# Side-chain requirements of a minibinder against the galactitol-specific IIB component

A phenylalanine on a loop, flanked by two glycines, is the most distinctive residue of the site considered here on the galactitol-specific phosphotransferase enzyme IIB component. The site also includes a leucine-rich helical stretch, and a short serine-glycine loop that leads into a helix bearing both nonpolar and charged side chains.

The target sequence is: MNKKIIFACTSGIATSAVATEKVVQYCKSQGINVDPIQSNIGTIGKQDGMADLIIVTSAVKTELTTPVLNGLPLLTGFGEEELLEKIVAILKK

The starting design, a helical minibinder of 90 residues, is: SIWALYIRHIEENPGQMDRILELVEKNYALPSKLLQEARGDKKLWKKRQRDHRKAKIKLEKKVRKDKGLDPMMKNVAFAILDEMQKTLFN

In the starting complex, binder Trp3 and Tyr6 of helix 1 and Ala79 of helix 4 gather around that phenylalanine, Phe78. Helix 2 places Met17 against target Leu72 and Glu25 against target Ser11 and Gly12. Helix 4 also presents Ile80, Glu83, Met84 and Thr87 to the target's helices.

Each round mutates the best design so far, called the incumbent, and ranks the variant against it. All structures and outcomes are computational predictions, and none has been tested experimentally.

## The Ser11 loop and the Lys22–Glu80 pair

Round 1 changes binder Glu25 to Ser, and following this mutation the binder is predicted to hold the target far less tightly. The glutamate lies against target Ser11 and Gly12 and hydrogen-bonds to the backbone of Ile13. This is the start of a target helix, where exposed backbone amides generally welcome a carboxylate. With serine, the binder cannot be placed reliably on the target, so the new contacts are unknown. A short, neutral side chain plausibly lacks the reach and charge this spot needs, and Glu25 stays.

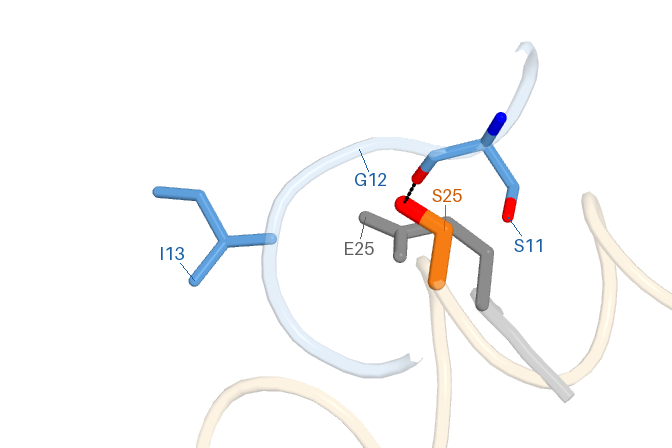
Binder Glu25 to Ser beside target Ser11, Gly12 and Ile13, with the old side chain in gray, the new one in orange and target residues in blue. Only one of the repeated predictions is pictured each time, with dashes for its possible hydrogen bonds; the description keeps to bonds found in a majority of the models.

Round 2 changes binder Glu83 to Asp, and the computed outlook for binding is negative. Glu83, on helix 4, touches target Leu75 and forms a salt bridge with Lys22, but it also sits near the like charge of target Glu80. Aspartate keeps the bridge and the unfavorable neighbor while adding contact with Thr76, and binder Thr87 now meets Lys22. Shortening the side chain may worsen the geometry without relieving the repulsion. The starting design remains the incumbent.

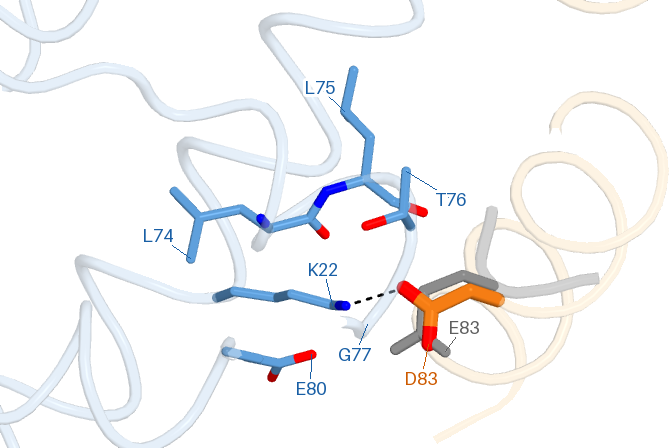
Binder Glu83 to Asp, with target Lys22, Leu75, Thr76 and Glu80.

In round 3, the Glu83 to Asn form is predicted to perform better against the target than the incumbent. Asparagine replaces the salt bridge to target Lys22 with a hydrogen bond and also bonds to the backbone of Leu74 and Leu75. Further along the helix, binder Leu88 gains contact with target Val18. The likely advantage is that a neutral amide can both donate and accept hydrogen bonds without repelling Glu80. Asn83 is carried forward.

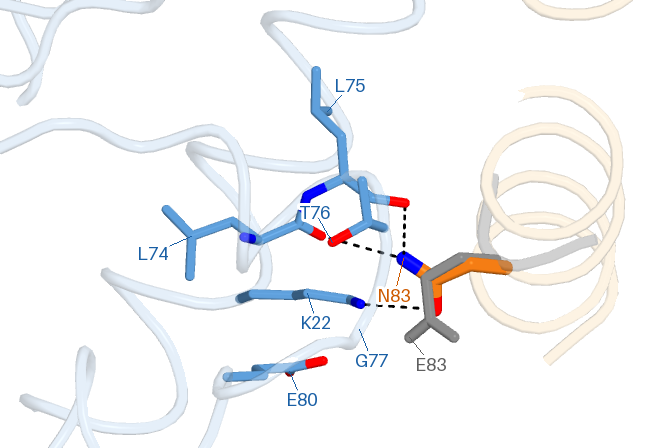
Binder Glu83 to Asn, with target Lys22, Leu74, Leu75 and Glu80.

## The nonpolar surface at Leu75, Leu72 and Ala14

Round 4 assesses binder Ile80 to Phe, and the modelled variant underperforms the incumbent by a wide margin. The isoleucine on helix 4 rests on target Leu75 and Thr76, whereas phenylalanine keeps Leu75 and exchanges Thr76 for Thr15. Binder Met84 loses its own contact with Thr15, and binder Leu88 picks up target Ala17. These shifts suggest that the ring is too bulky for the space and disturbs the seating of the helix. Ile80 is retained.

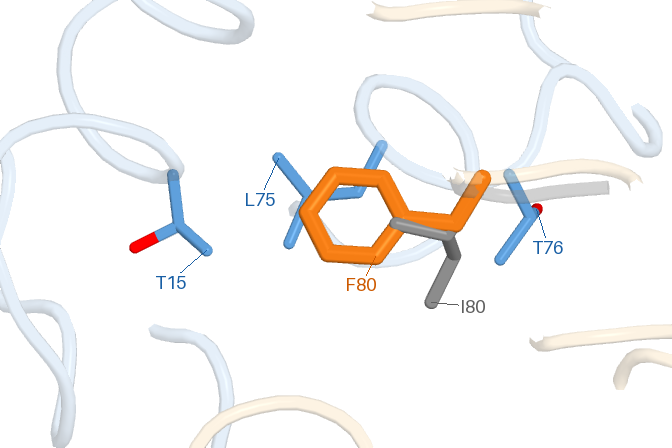
Binder Ile80 to Phe, with target Thr15, Leu75 and Thr76.

When it comes to binder Met17 to Arg, in round 5, predicted binding gets worse. Methionine on helix 2 gives target Leu72 a flexible, nonpolar partner. Arginine still touches Leu72 and extends to Ser58. Binder Ile10 and Asn83 gain contact with target Leu72 and Thr76 respectively, but binder Ile7 leaves Phe78. A charge beside a leucine, or looser cover of Phe78, may cost more than the additions return. Met17 stays.

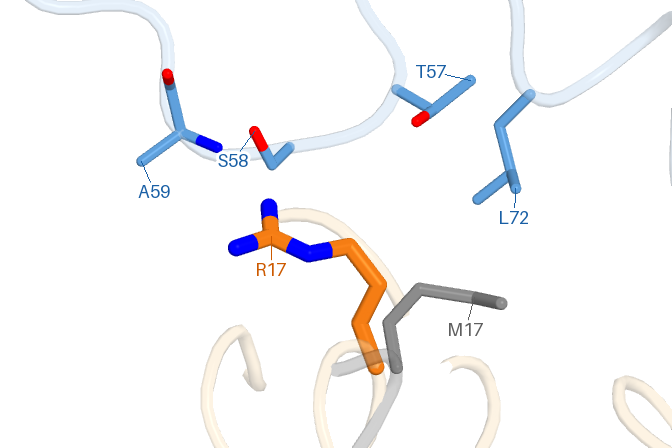
Binder Met17 to Arg, with target Ser58 and Leu72.

Round 6 introduces Ser32 to Val into the binder, which is expected to make binding tighter. The serine on helix 2 only grazes target Ala14, while valine settles against its methyl group. Relative to the incumbent, binder Glu25 gains hydrogen bonds to the backbone of target Ile13 and Ala14, although binder Met84 loses Thr15. A modest nonpolar contact appears to steady helix 2 where its glutamate meets the target. Val32 joins the incumbent.

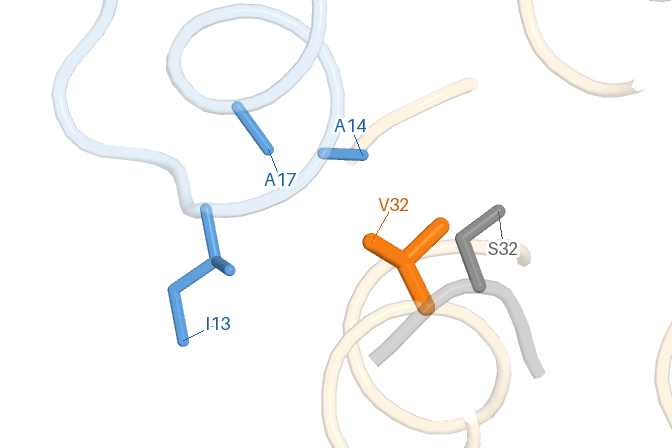
Binder Ser32 to Val, with target Ile13, Ala14 and Ala17.

Following binder Val24 to Ile in round 7, the design is predicted to bind about as tightly as the incumbent. Either residue on helix 2 makes only glancing contact with target Ala14 and Thr15, so the added carbon seems to find nothing useful to fill. Val24 is kept.

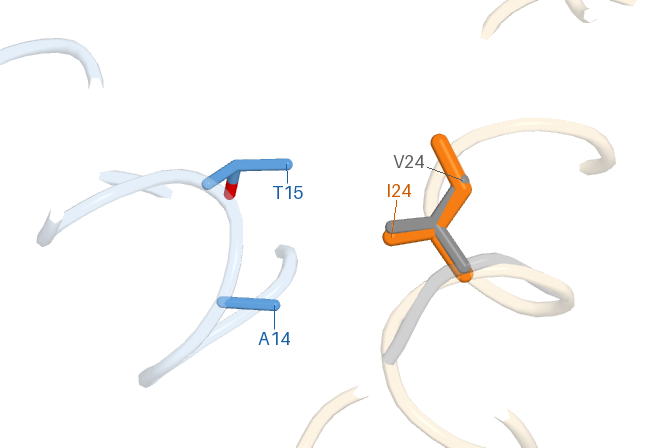
Binder Val24 to Ile, with target Ala14 and Thr15.

## The two target loops and their surroundings

Round 8 combines binder Ile7 to Val with Glu25 to Val, and the predicted effect on binding is unfavorable. On helix 1, the shorter residue at position 7 nearly loses touch with target Phe78. In the incumbent, Glu25 lies against target Gly12 and Ala14 and hydrogen-bonds to the backbone of Ile13, Ala14 and Thr15, as well as to the Thr15 side chain. Val25 can make none of these bonds and simply rests on Ser11. Either loss could explain the outcome, and neither mutation is kept.

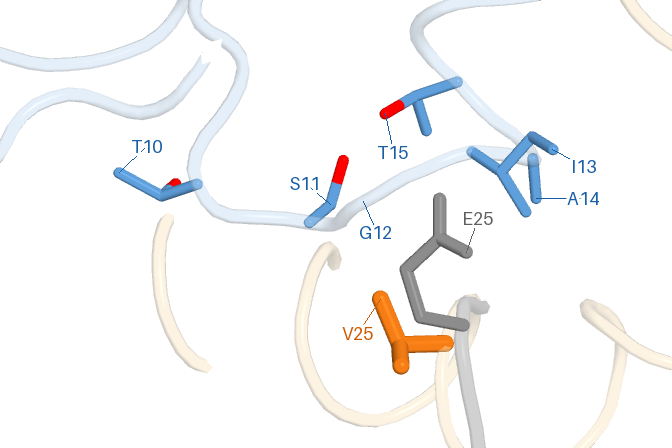
Binder Glu25 to Val, with the target stretch from Thr10 to Thr15.

The Asn83 to Tyr form of the binder, in round 9, is computed to perform worse than the incumbent. Tyrosine hydrogen-bonds to target Lys22 and Glu80 and spreads over Leu75, Thr76 and Gly77, but gives up the backbone bonds of asparagine. Binder Trp3, Ile10 and Met84 gain contacts, while binder Tyr6 parts from target Phe78 and binder Thr87 from target Glu21. The large ring may shift the surrounding interface, which suggests that neutrality alone is insufficient here. Asn83 remains.

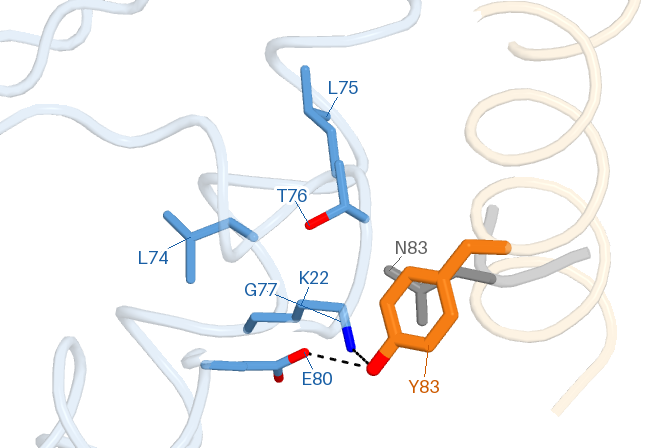
Binder Asn83 to Tyr, with target Lys22, Leu75, Thr76, Gly77 and Glu80.

Round 10 examines binder Ile10 to Trp, and the variant falls far below the incumbent in predicted binding. Ile10, on helix 1, lies against target Phe78. Tryptophan instead meets target Thr57, Ser58, Asn70 and Leu72, and binder Ile7 also loses Phe78. A broader, largely polar patch seems a poor exchange for enclosing the phenylalanine. Ile10 is retained.

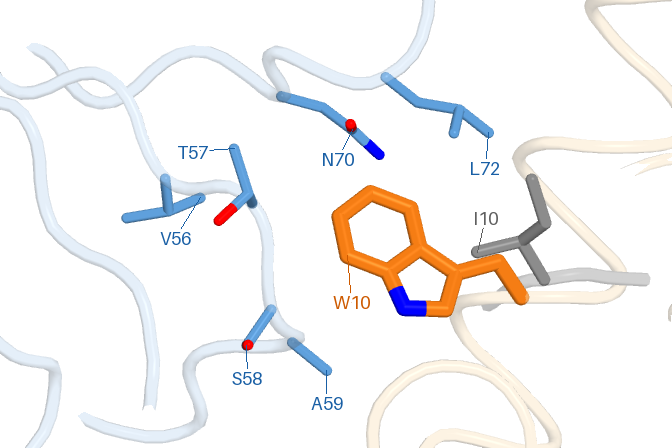
Binder Ile10 to Trp, with the old binder laid onto the new pose, beside target Thr57, Ser58, Asn70 and Leu72.

As for binder Glu37 to Lys in round 11, modelled binding stays about where it was. Neither side chain at this helix 2 position makes lasting contact with the target, which probably explains why a charge reversal is tolerated. The incumbent is unchanged.

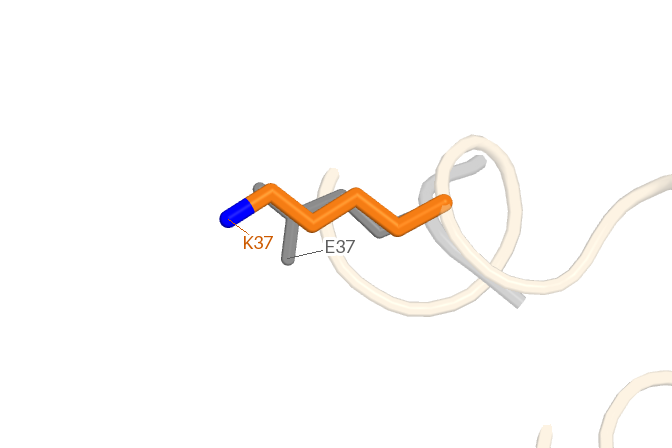
Binder Glu37 to Lys, with no target residue near enough to be drawn.

Round 12 adds Glu25 to Val and Val32 to Ala to the binder, a pair expected to make binding much weaker. Val25 touches target Gly12 but lacks the glutamate's hydrogen bonds, and Ala32 no longer reaches Ala14. Binder Val24 gains target Thr15, while binder Leu88 loses Val18. Helix 2 thus gives up polar and nonpolar attachments together, although the share of each mutation cannot be separated. Both are discarded.

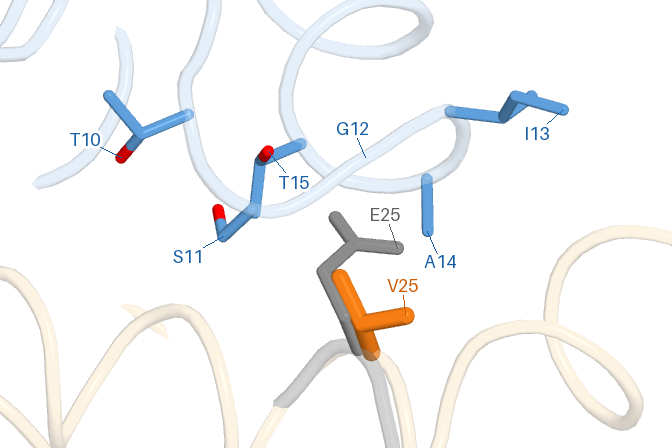
Binder Glu25 to Val, beside target Ser11, Gly12, Ile13, Ala14 and Thr15.

Following binder Ala29 to Phe and Gln36 to Val in round 13, the design is predicted to bind less tightly. Both positions lie on helix 2, where Ala29 brushes target Ala14 and Gln36 brushes Ala17. The new phenylalanine leans on target Ile13, and the valine has no persistent partner. These contacts do not clearly explain the decline, and the incumbent stands.

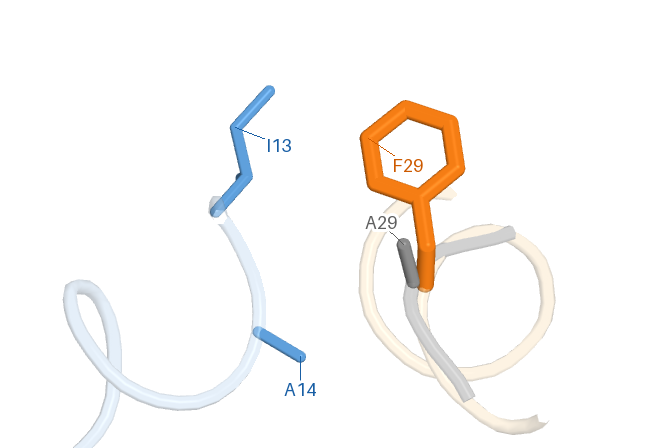
Binder Ala29 to Phe, with target Ile13 and Ala14.

Round 14 pairs binder Trp3 to Asp with Ile57 to Arg, and the computed outlook for binding is positive. Trp3 on helix 1 lies against target Phe78 and Gly79. Aspartate keeps the Phe78 contact and hydrogen-bonds to the Gly79 backbone, which has no side chain to shield it. Position 57, on helix 3, makes no stable target contact as either residue. The new bond is an attractive explanation, but an indirect contribution from arginine cannot be excluded. Both mutations are carried forward.

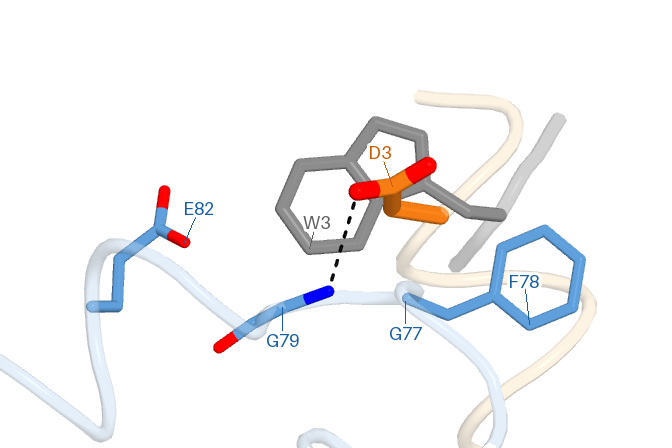
Binder Trp3 to Asp, with target Gly77, Phe78 and Gly79.

## The face of binder helix 4

In round 15, the Thr87 to Trp form of the binder is predicted to perform better than the incumbent. Threonine touches target Val18, Glu21 and Lys22. Tryptophan keeps these partners, extends to Gln25 and hydrogen-bonds to Glu21. Binder Met84 regains target Thr15, and binder Asn83 trades its bonds to the Leu74 and Leu75 backbone for one to Glu80. The indole probably suits this helical face because it covers the nonpolar parts of several side chains while offering an NH to the glutamate. Trp87 enters the incumbent.

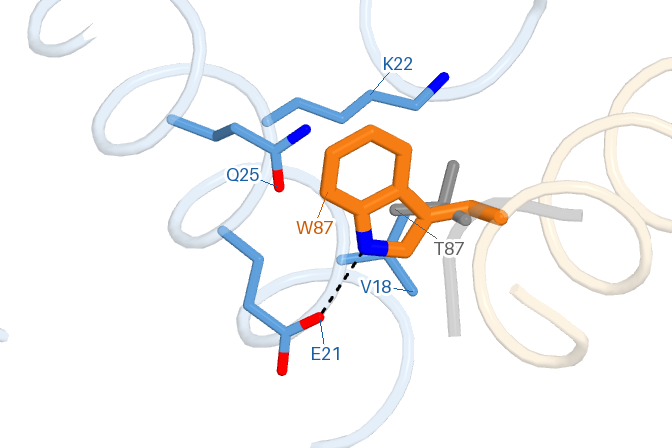
Binder Thr87 to Trp, with target Val18, Glu21, Lys22 and Gln25.

Round 16 assesses binder Asn83 to Asp, and the variant is computed to underperform the incumbent. Asparagine hydrogen-bonds to both target Lys22 and Glu80 and touches Leu75. Aspartate forms a salt bridge with Lys22, but loses Leu75 and confronts Glu80 with a like charge. Because the two side chains are nearly the same size, charge and the loss of a donor are the likely causes. Asn83 is kept.

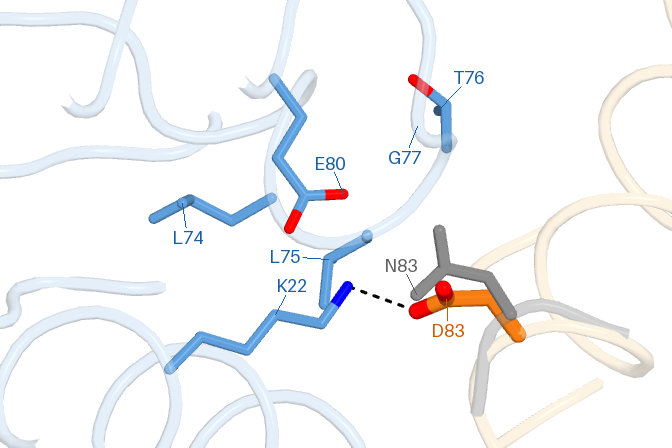
Binder Asn83 to Asp, with target Lys22, Leu75 and Glu80.

With binder Ala79 to Gly in round 17, predicted binding declines. The alanine methyl group sits against target Phe78, whereas glycine merely skims Leu75 and Thr76. Binder Asn83 recovers a bond to the Leu75 backbone, apparently without compensating. Glycine probably leaves Phe78 less covered and may also destabilize helix 4. Ala79 stays.

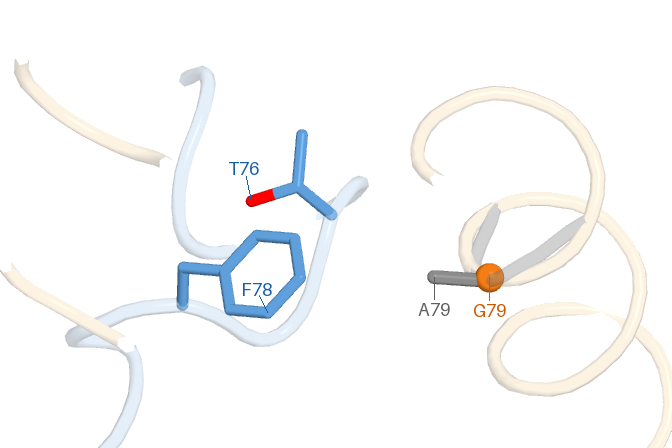
Binder Ala79 to Gly, with target Thr76 and Phe78.

Round 18 introduces Trp87 to His into the binder, which is expected to make little difference to binding. Histidine no longer reaches target Gln25, but keeps Val18, Glu21 and Lys22, including the hydrogen bond to Glu21. Binder Asn83 also regains its bond to the Leu75 backbone. An aromatic ring with a donor thus appears to matter more than the full span of the indole. The incumbent keeps Trp87.

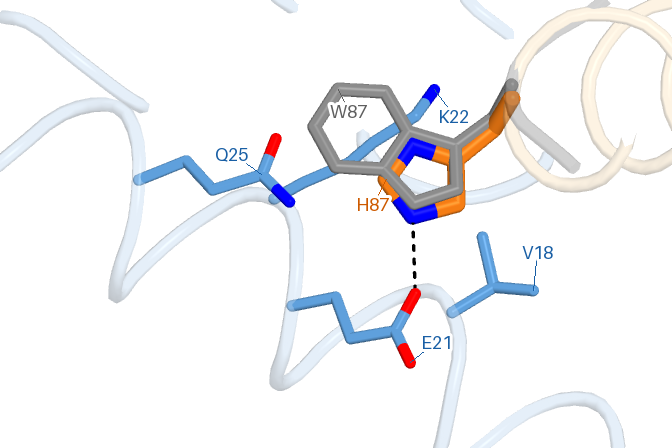
Binder Trp87 to His, with target Val18, Glu21, Lys22 and Gln25.

## The interface as a whole

The best design of the series is the round 15 variant, which carries Trp3 to Asp, Ser32 to Val, Ile57 to Arg, Glu83 to Asn and Thr87 to Trp. It ranks far above the starting design in predicted binding, and its interface is modelled with confidence.

Its sequence is: SIDALYIRHIEENPGQMDRILELVEKNYALPVKLLQEARGDKKLWKKRQRDHRKAKRKLEKKVRKDKGLDPMMKNVAFAILDNMQKWLFN

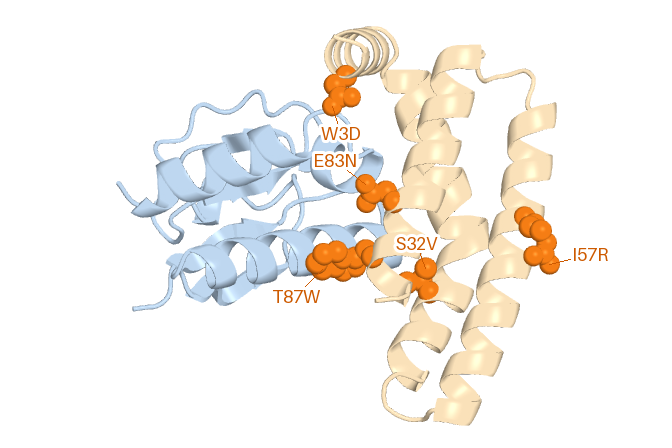
The whole final complex, with the target in pale blue, the binder in pale orange and the side chains that differ from the start as orange spheres.

The predictions favor a binder that surrounds target Phe78 with nonpolar surface, here from Tyr6, Ile7 and Ala79, and meets Leu72 with an uncharged residue such as Met17. Binder Asp3 adds a backbone hydrogen bond at the Phe78 loop, although its benefit is seen only together with Arg57. Where the target helix begins at Ile13, they favor a glutamate at binder position 25, supported by a valine at position 32 against Ala14.

Along helix 4, they favor isoleucine at position 80, a compact neutral amide at 83 between target Lys22 and Glu80, and an aromatic hydrogen-bond donor at 87 facing Glu21, while binder Met84 and Leu88 cover Val18. They disfavor an acid at position 83, bulky rings at 10, 80 or 83, arginine at 17, glycine at 79, and loss of the carboxylate at 25.